Biochemist: What surface does this 86-residue minibinder cover on its target, the J domain of chaperone protein DnaJ 2 from Synechocystis sp.?

The target sequence is NYYQILGVPRNATAEEIKKSFRKLARQYHPDVNPNDKTAEEKFKDINEAYDVLSDETKRRELDSRL

The starting binder is SKKDKIINILKRILKSQIDFELEQEGIFEDDDDLMDKFLQKYLKDLLDKAGIDNDKITVSDVKDKYDDELDKAIDEYIEKAKKRAQ

Structural biologist: It covers a positively charged helical face carrying target K18, K19, R22 and R26, flanked by F21, Y50 and S54 on one side and a loop with H29, D31 and V32 on the other. The binder lays its first and third helices against it. The structures and all effects on binding are a prediction model's presumably sensible guesses, not measurements.

Biochemist: What does the binder swap I13W do?

Structural biologist: It ranks lower than the start. I13, in the first helix, rests against target R26 and H29. Tryptophan keeps both and reaches V32 too, so the contacts don't explain the drop; perhaps the ring is too bulky.

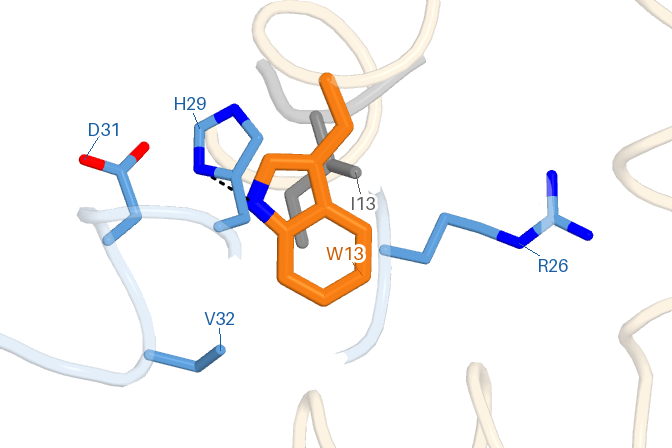
I13W beside target R26, H29, D31 and V32, with the old side chain gray, the new one orange and target residues blue. Each close-up shows one of several predicted models, with close polar atoms joined by dashes; the discussion ignores those that don't recur across predictions.

Biochemist: And R12K, next door?

Structural biologist: Predicted binding is essentially unchanged. Lysine preserves arginine's salt bridge to target D31 and also lies against that residue, suggesting either positive side chain serves. The start remains the current lead.

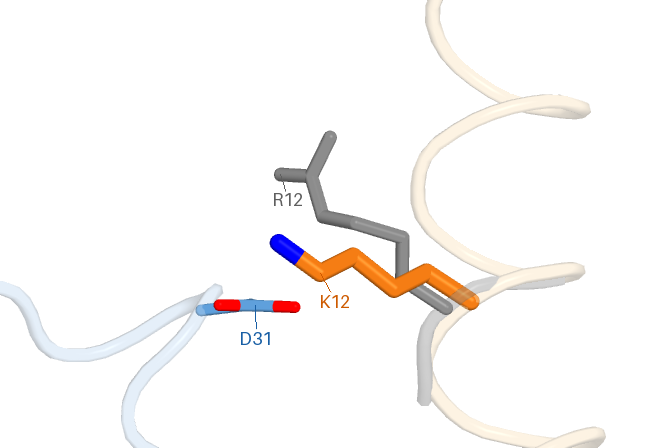
R12K beside target D31.

Biochemist: How does Q24G+D67N+D68E+I78M fare?

Structural biologist: It ranks far worse, with no reliable placement on the target. In the current lead, Q24 hydrogen-bonds to target S54, while third-helix D67 and D68 pair with target R26 and K19, respectively. I78 only grazes target R22. Removing the glutamine side chain and one negative charge could both hurt, but their effects can't be separated.

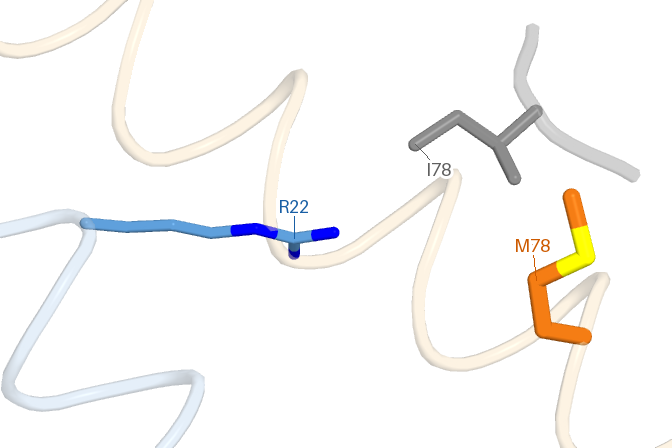
I78M near target R22, overlaid on the earlier design's pose.

Biochemist: What about R12W+E21S+D71T+I74Q?

Structural biologist: Predicted binding is much weaker, and the docking is uncertain. The design removes the charges behind three salt bridges: R12 to target D31, E21 to target R22, and D71 to target R26. It also puts a polar group where I74 leans on target R22. Lost charge pairing is a plausible cause.

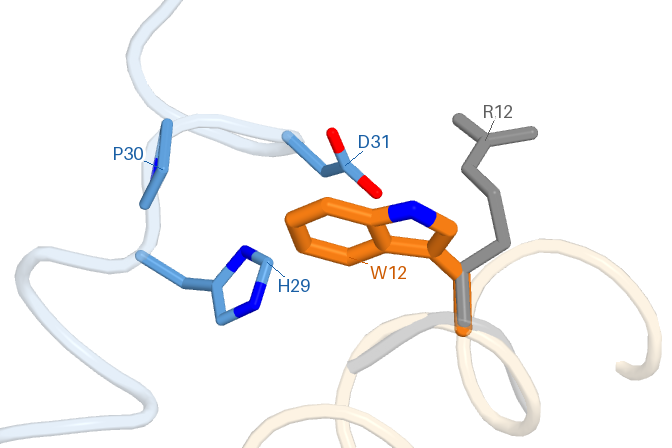
R12W near target H29, P30 and D31, superimposed on the earlier pose.

Biochemist: And I18V+E21F+Q24N+V59L?

Structural biologist: That is computed to be strongly unfavorable, with no trustworthy complex. I18 and V59 have little contact with the target to begin with. My suspicion falls on phenylalanine, which cannot replace E21's salt bridge to target R22, and on asparagine, which may fall short of target S54.

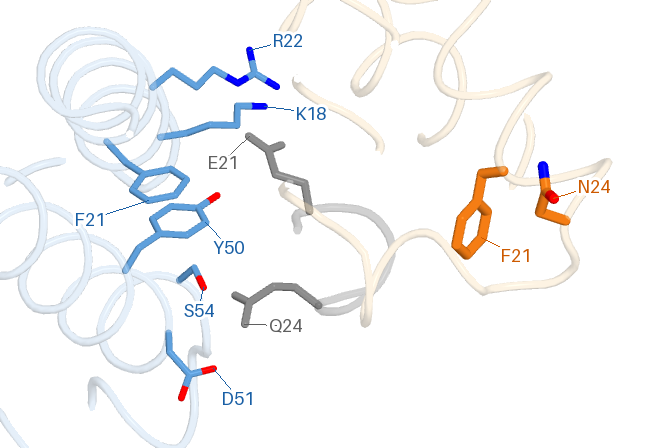
E21F+Q24N on the earlier pose, with target residues including R22, Y50 and S54.

Biochemist: Where does F20N+E21Y+Q24P+I57E land?

Structural biologist: It ranks lower, and its position on the target is unresolved. Binder F20 normally nestles against target F21 and Y50, an aromatic contact asparagine would mimic poorly. Tyrosine removes E21's charge, and proline may disturb the first helix. I57 sits in a loop without lasting target contact. No single swap can be blamed.

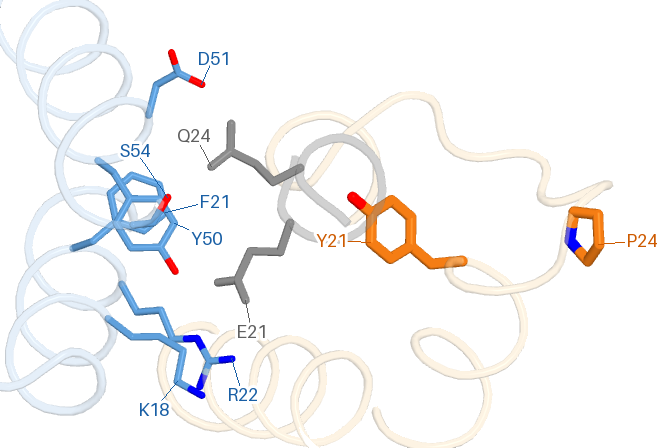
Q24P+E21Y on the earlier pose, near target F21, R22, Y50 and S54.

Biochemist: What happens with R12Y+S16L+K63E+D68N?

Structural biologist: It is expected to reduce affinity sharply, and no dependable arrangement emerges. The charges that pair with target D31 and K19 disappear from binder positions 12 and 68. Leucine adds bulk near target H29, and glutamate replaces a lysine lying along target R26. Any of these might contribute.

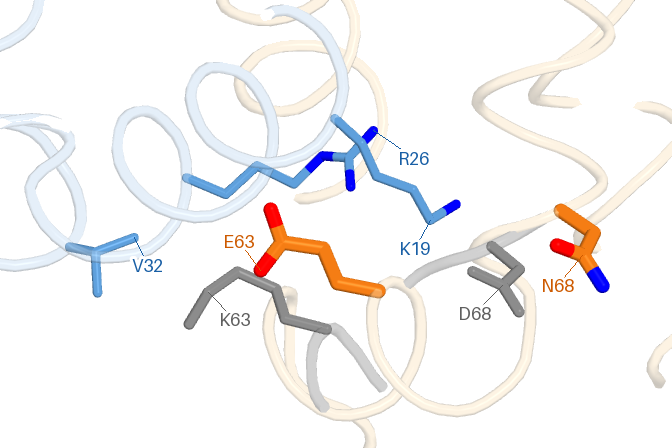
K63E+D68N with target K19, R26 and V32.

Biochemist: What about Q24F alone?

Structural biologist: It ranks far lower, and this one swap leaves the docking in doubt. A phenyl ring cannot make glutamine's hydrogen bond to target S54, and it may be too large for that edge of the site, even with aromatic target Y50 nearby.

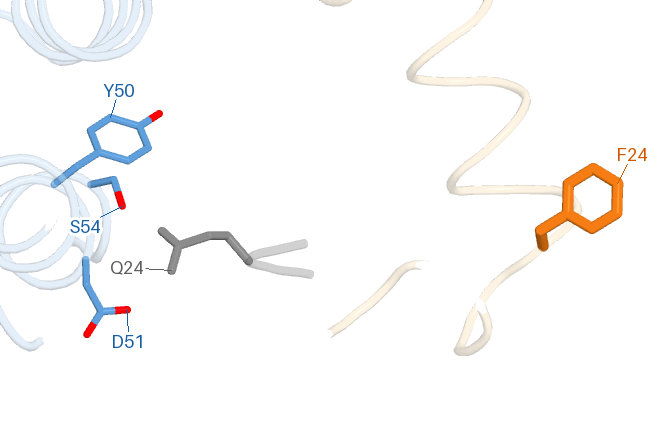
Q24F overlaid on the earlier pose, beside target Y50, D51 and S54.

Biochemist: And S16D+Q24K+D30E+I78M?

Structural biologist: Predicted binding is far weaker, without a credible bound structure. Originally S16 and I78 only skim target H29 and R22, and the binder's loop residue D30 has no regular partner. Q24 makes the only clear contact, so lysine there is a suspect, though unproven. The start is still the current lead.

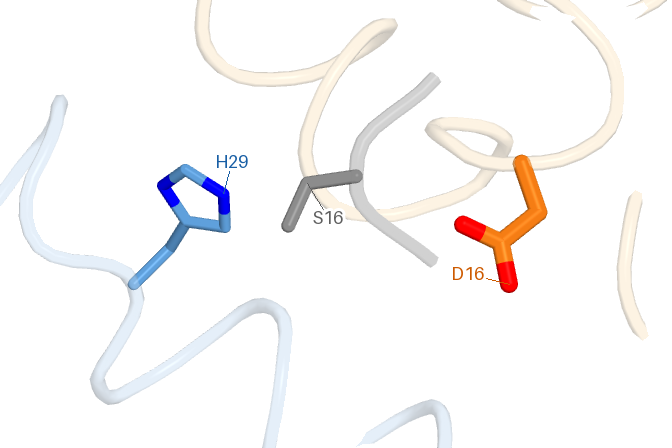
S16D near target H29, placed on the earlier pose.

Biochemist: What does K63L do?

Structural biologist: It ranks far higher and becomes the current lead. Lysine at this third-helix position lies against target R26; leucine keeps that contact and adds target V32. It probably helps by offering valine a hydrophobic partner while removing a positive charge beside arginine.

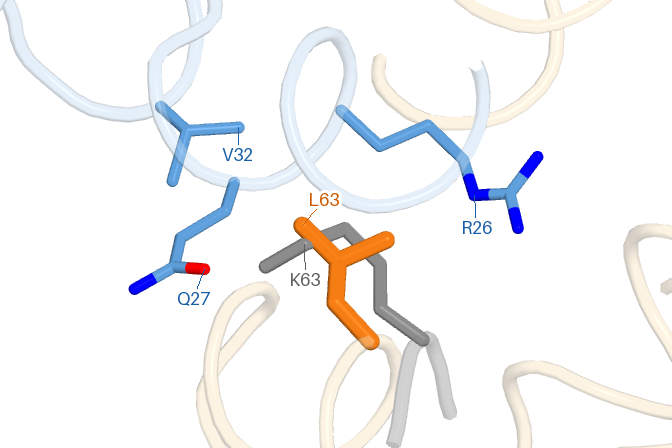
K63L with target R26, Q27 and V32.

Biochemist: On that background, how does S16D+E23G+S60E+K83A fare?

Structural biologist: It is expected to enhance affinity, and all four swaps join K63L in the current lead. Where the serines made only glancing contact, D16 hydrogen-bonds to target H29 and E60 settles against target V32. Binder D67 and D71 also join D68 in salt bridges to target K19. Binder positions 23 and 83 have no persistent target contact before or after. This comparison alone can't apportion the credit.

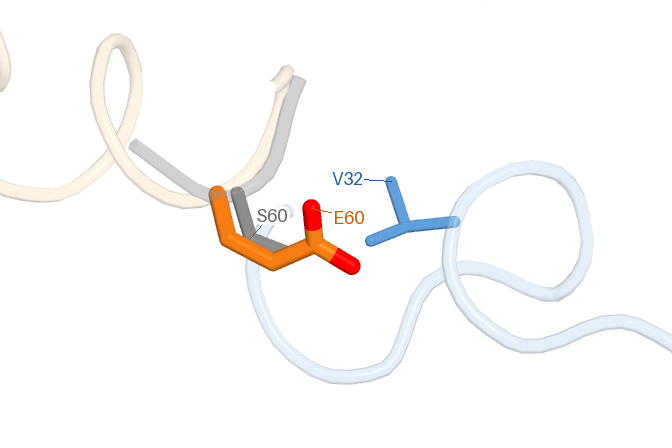
S60E beside target V32.

Biochemist: Then what about E60A?

Structural biologist: It ranks much worse than the current lead. Alanine scarcely reaches target V32, and binder D71 loses its bridge to target K19. That isolates glutamate's importance here, perhaps because its longer chain covers valine while its charge suits a basic surface.

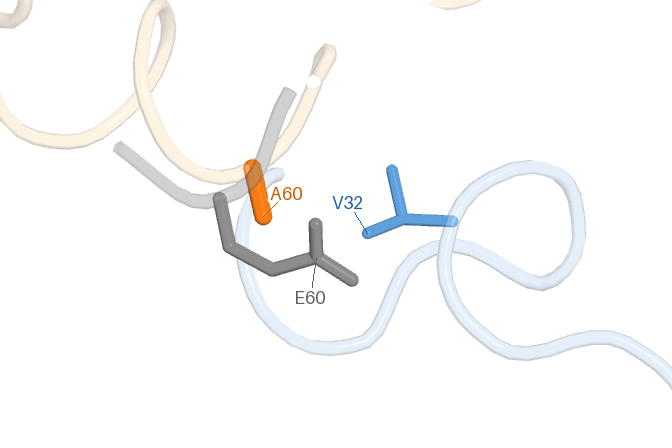
E60A beside target V32.

Biochemist: How about R12H+I13L+Q24L+L70E?

Structural biologist: The combination is computed to be very unfavorable, and the binder can't be placed reliably. Mostly neutral histidine is a poor substitute in R12's bridge to target D31. I13 and L70 both touch target R26, so reshaping one and charging the other may spoil its hydrophobic surroundings. Q24 only brushes target Y50 and S54 in the current lead.

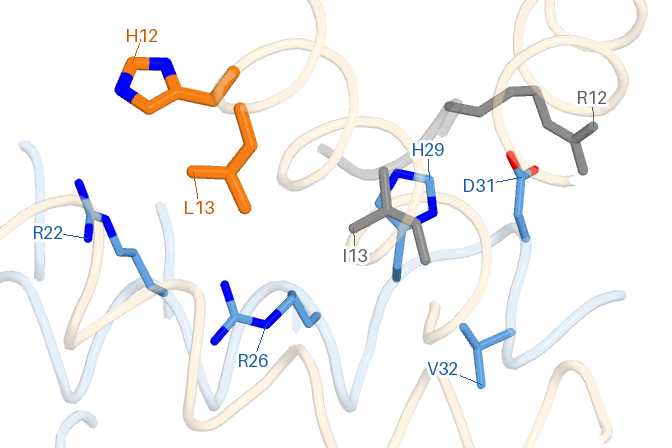
I13L+R12H on the earlier pose, with target residues including R26, H29 and D31.

Biochemist: And L14I+D16S+E21D+I74L?

Structural biologist: Predicted binding is much weaker. Serine loses D16's hydrogen bond to target H29. Otherwise little changes: I14 still grazes target R26, while D21 keeps the salt bridge and L74 the packing with target R22. The lost bond may matter, but the contacts don't clearly explain so large a drop.

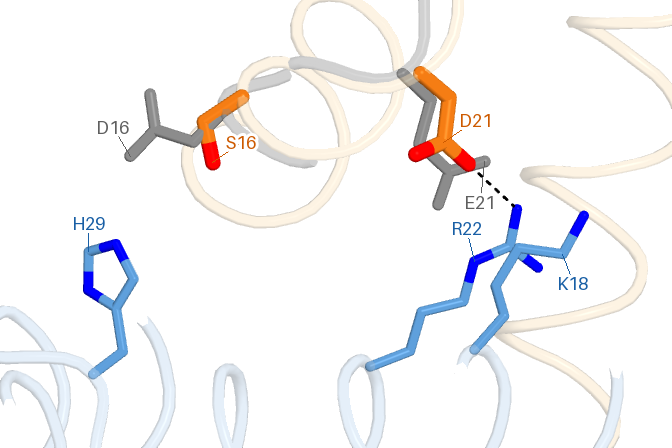
E21D+D16S with target K18, R22 and H29.

Biochemist: What comes of D16S+I27K+L63I+D67K?

Structural biologist: That design ranks far lower, with no convincing docked structure. In the current lead, D67 bridges target K19 and R26, so lysine there probably turns attraction into repulsion. The swaps at 16 and 63 could also disturb contacts with target H29 and V32, whereas the binder's loop residue I27 has no stable target contact to lose.

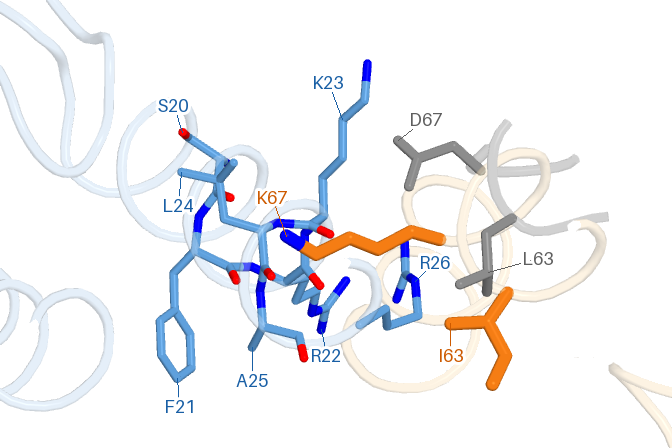
D67K+L63I on the earlier pose, alongside target residues S20 through R26.

Biochemist: And D67Y by itself?

Structural biologist: It is expected to reduce affinity greatly. Tyrosine lies against target K23 and R26 and hydrogen-bonds to the backbone of target K19, and binder Q17 gains packing with target R22. But both of aspartate's salt bridges are gone, and the new contacts apparently can't make up for the charge.

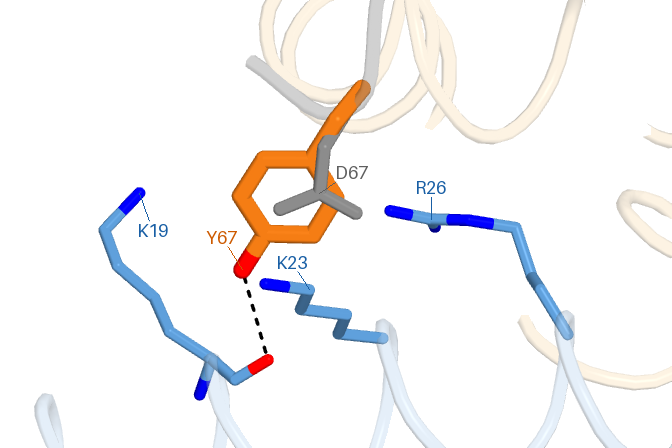
D67Y with target K19, K23 and R26.

Biochemist: Where does N8K+D16S+Q24G+I74L come out?

Structural biologist: It ranks worse. Serine does hydrogen-bond to target H29 here, L74 stays against target R22, and position 8 still has no consistent partner. Glycine gives up Q24's faint contacts. Elsewhere, L63 loses target V32, D67 loses its bridge to target K19, and binder D75 approaches the like-charged target E15. Those indirect shifts may account for the decline.

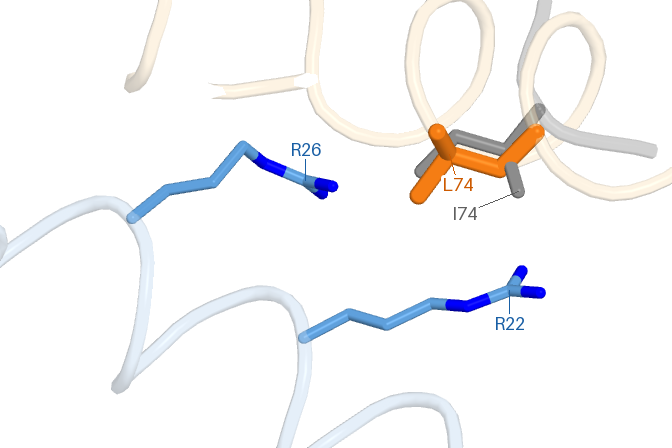
I74L with target R22 and R26.

Biochemist: What about D16S+A50G+L63Q+D67S?

Structural biologist: Predicted binding is far weaker. Q63 and S67 both hydrogen-bond to target R26, the former through the target's backbone, and S16 bonds to target H29. Yet binder positions 60 and 63 lose their packing with target V32, all three bridges to target K19 vanish, and D75 nears target E15. Position 50, in the binder's second helix, stays off the interface. Neutral hydrogen bonds seem a poor trade for charge pairing and hydrophobic contact.

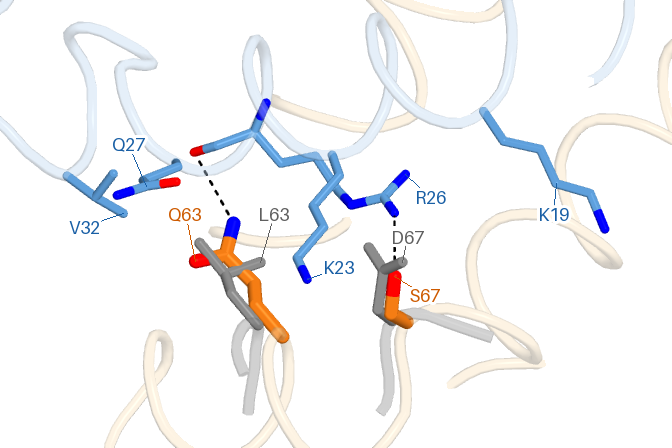
D67S+L63Q with target K19, K23, R26, Q27 and V32.

Biochemist: And L63F?

Structural biologist: The swap is computed to be unfavorable. Phenylalanine touches target R26 and V32 as leucine does, but binder D67 and D71 lose their bridges to target K19. The larger ring may nudge the third helix, suggesting that shape matters alongside hydrophobicity.

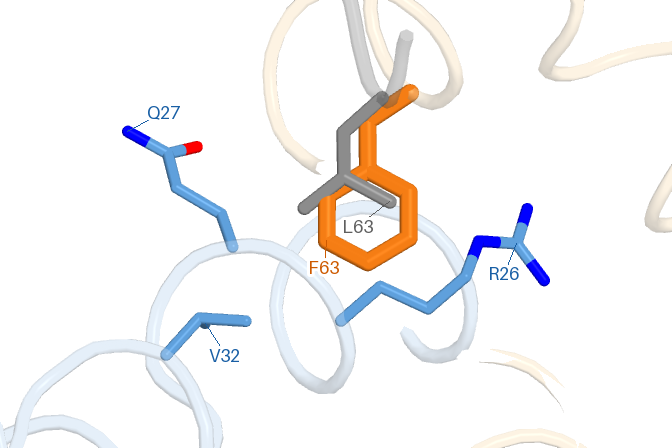
L63F with target R26, Q27 and V32.

Biochemist: Which design ranks highest overall?

Structural biologist: The one carrying S16D+E23G+S60E+L63's parent swap K63L, together with K83A. It ranks far better than the start, and its interface is predicted with confidence.

Its sequence is SKKDKIINILKRILKDQIDFELGQEGIFEDDDDLMDKFLQKYLKDLLDKAGIDNDKITVEDVLDKYDDELDKAIDEYIEKAKARAQ

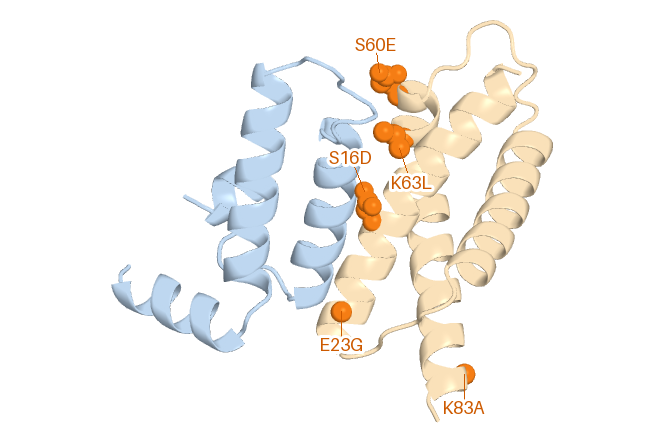
The final complex, with the target pale blue, the binder pale orange and side chains that differ from the start as orange spheres.

Biochemist: So what does this target want from a binder?

Structural biologist: The predictions favor acids facing its basic helix: binder E21, D67, D68, D71 and D75 around target K19, R22 and R26, with the clearest evidence for D67. Toward the target's loop, they favor leucine at 63 and glutamate at 60 against target V32, and arginine or lysine at 12 for target D31. Aspartate at 16 may help at target H29.

The modelled interface also uses binder I13, Q17 and L70 around target R26, I74 on target R22, and F20 against target F21 and Y50, though most of these contributions aren't isolated. The predictions disfavor large aromatics at binder positions 13, 24, 63 and 67, lysine at 63, alanine at 60, and combinations that neutralize or reverse the charges making salt bridges.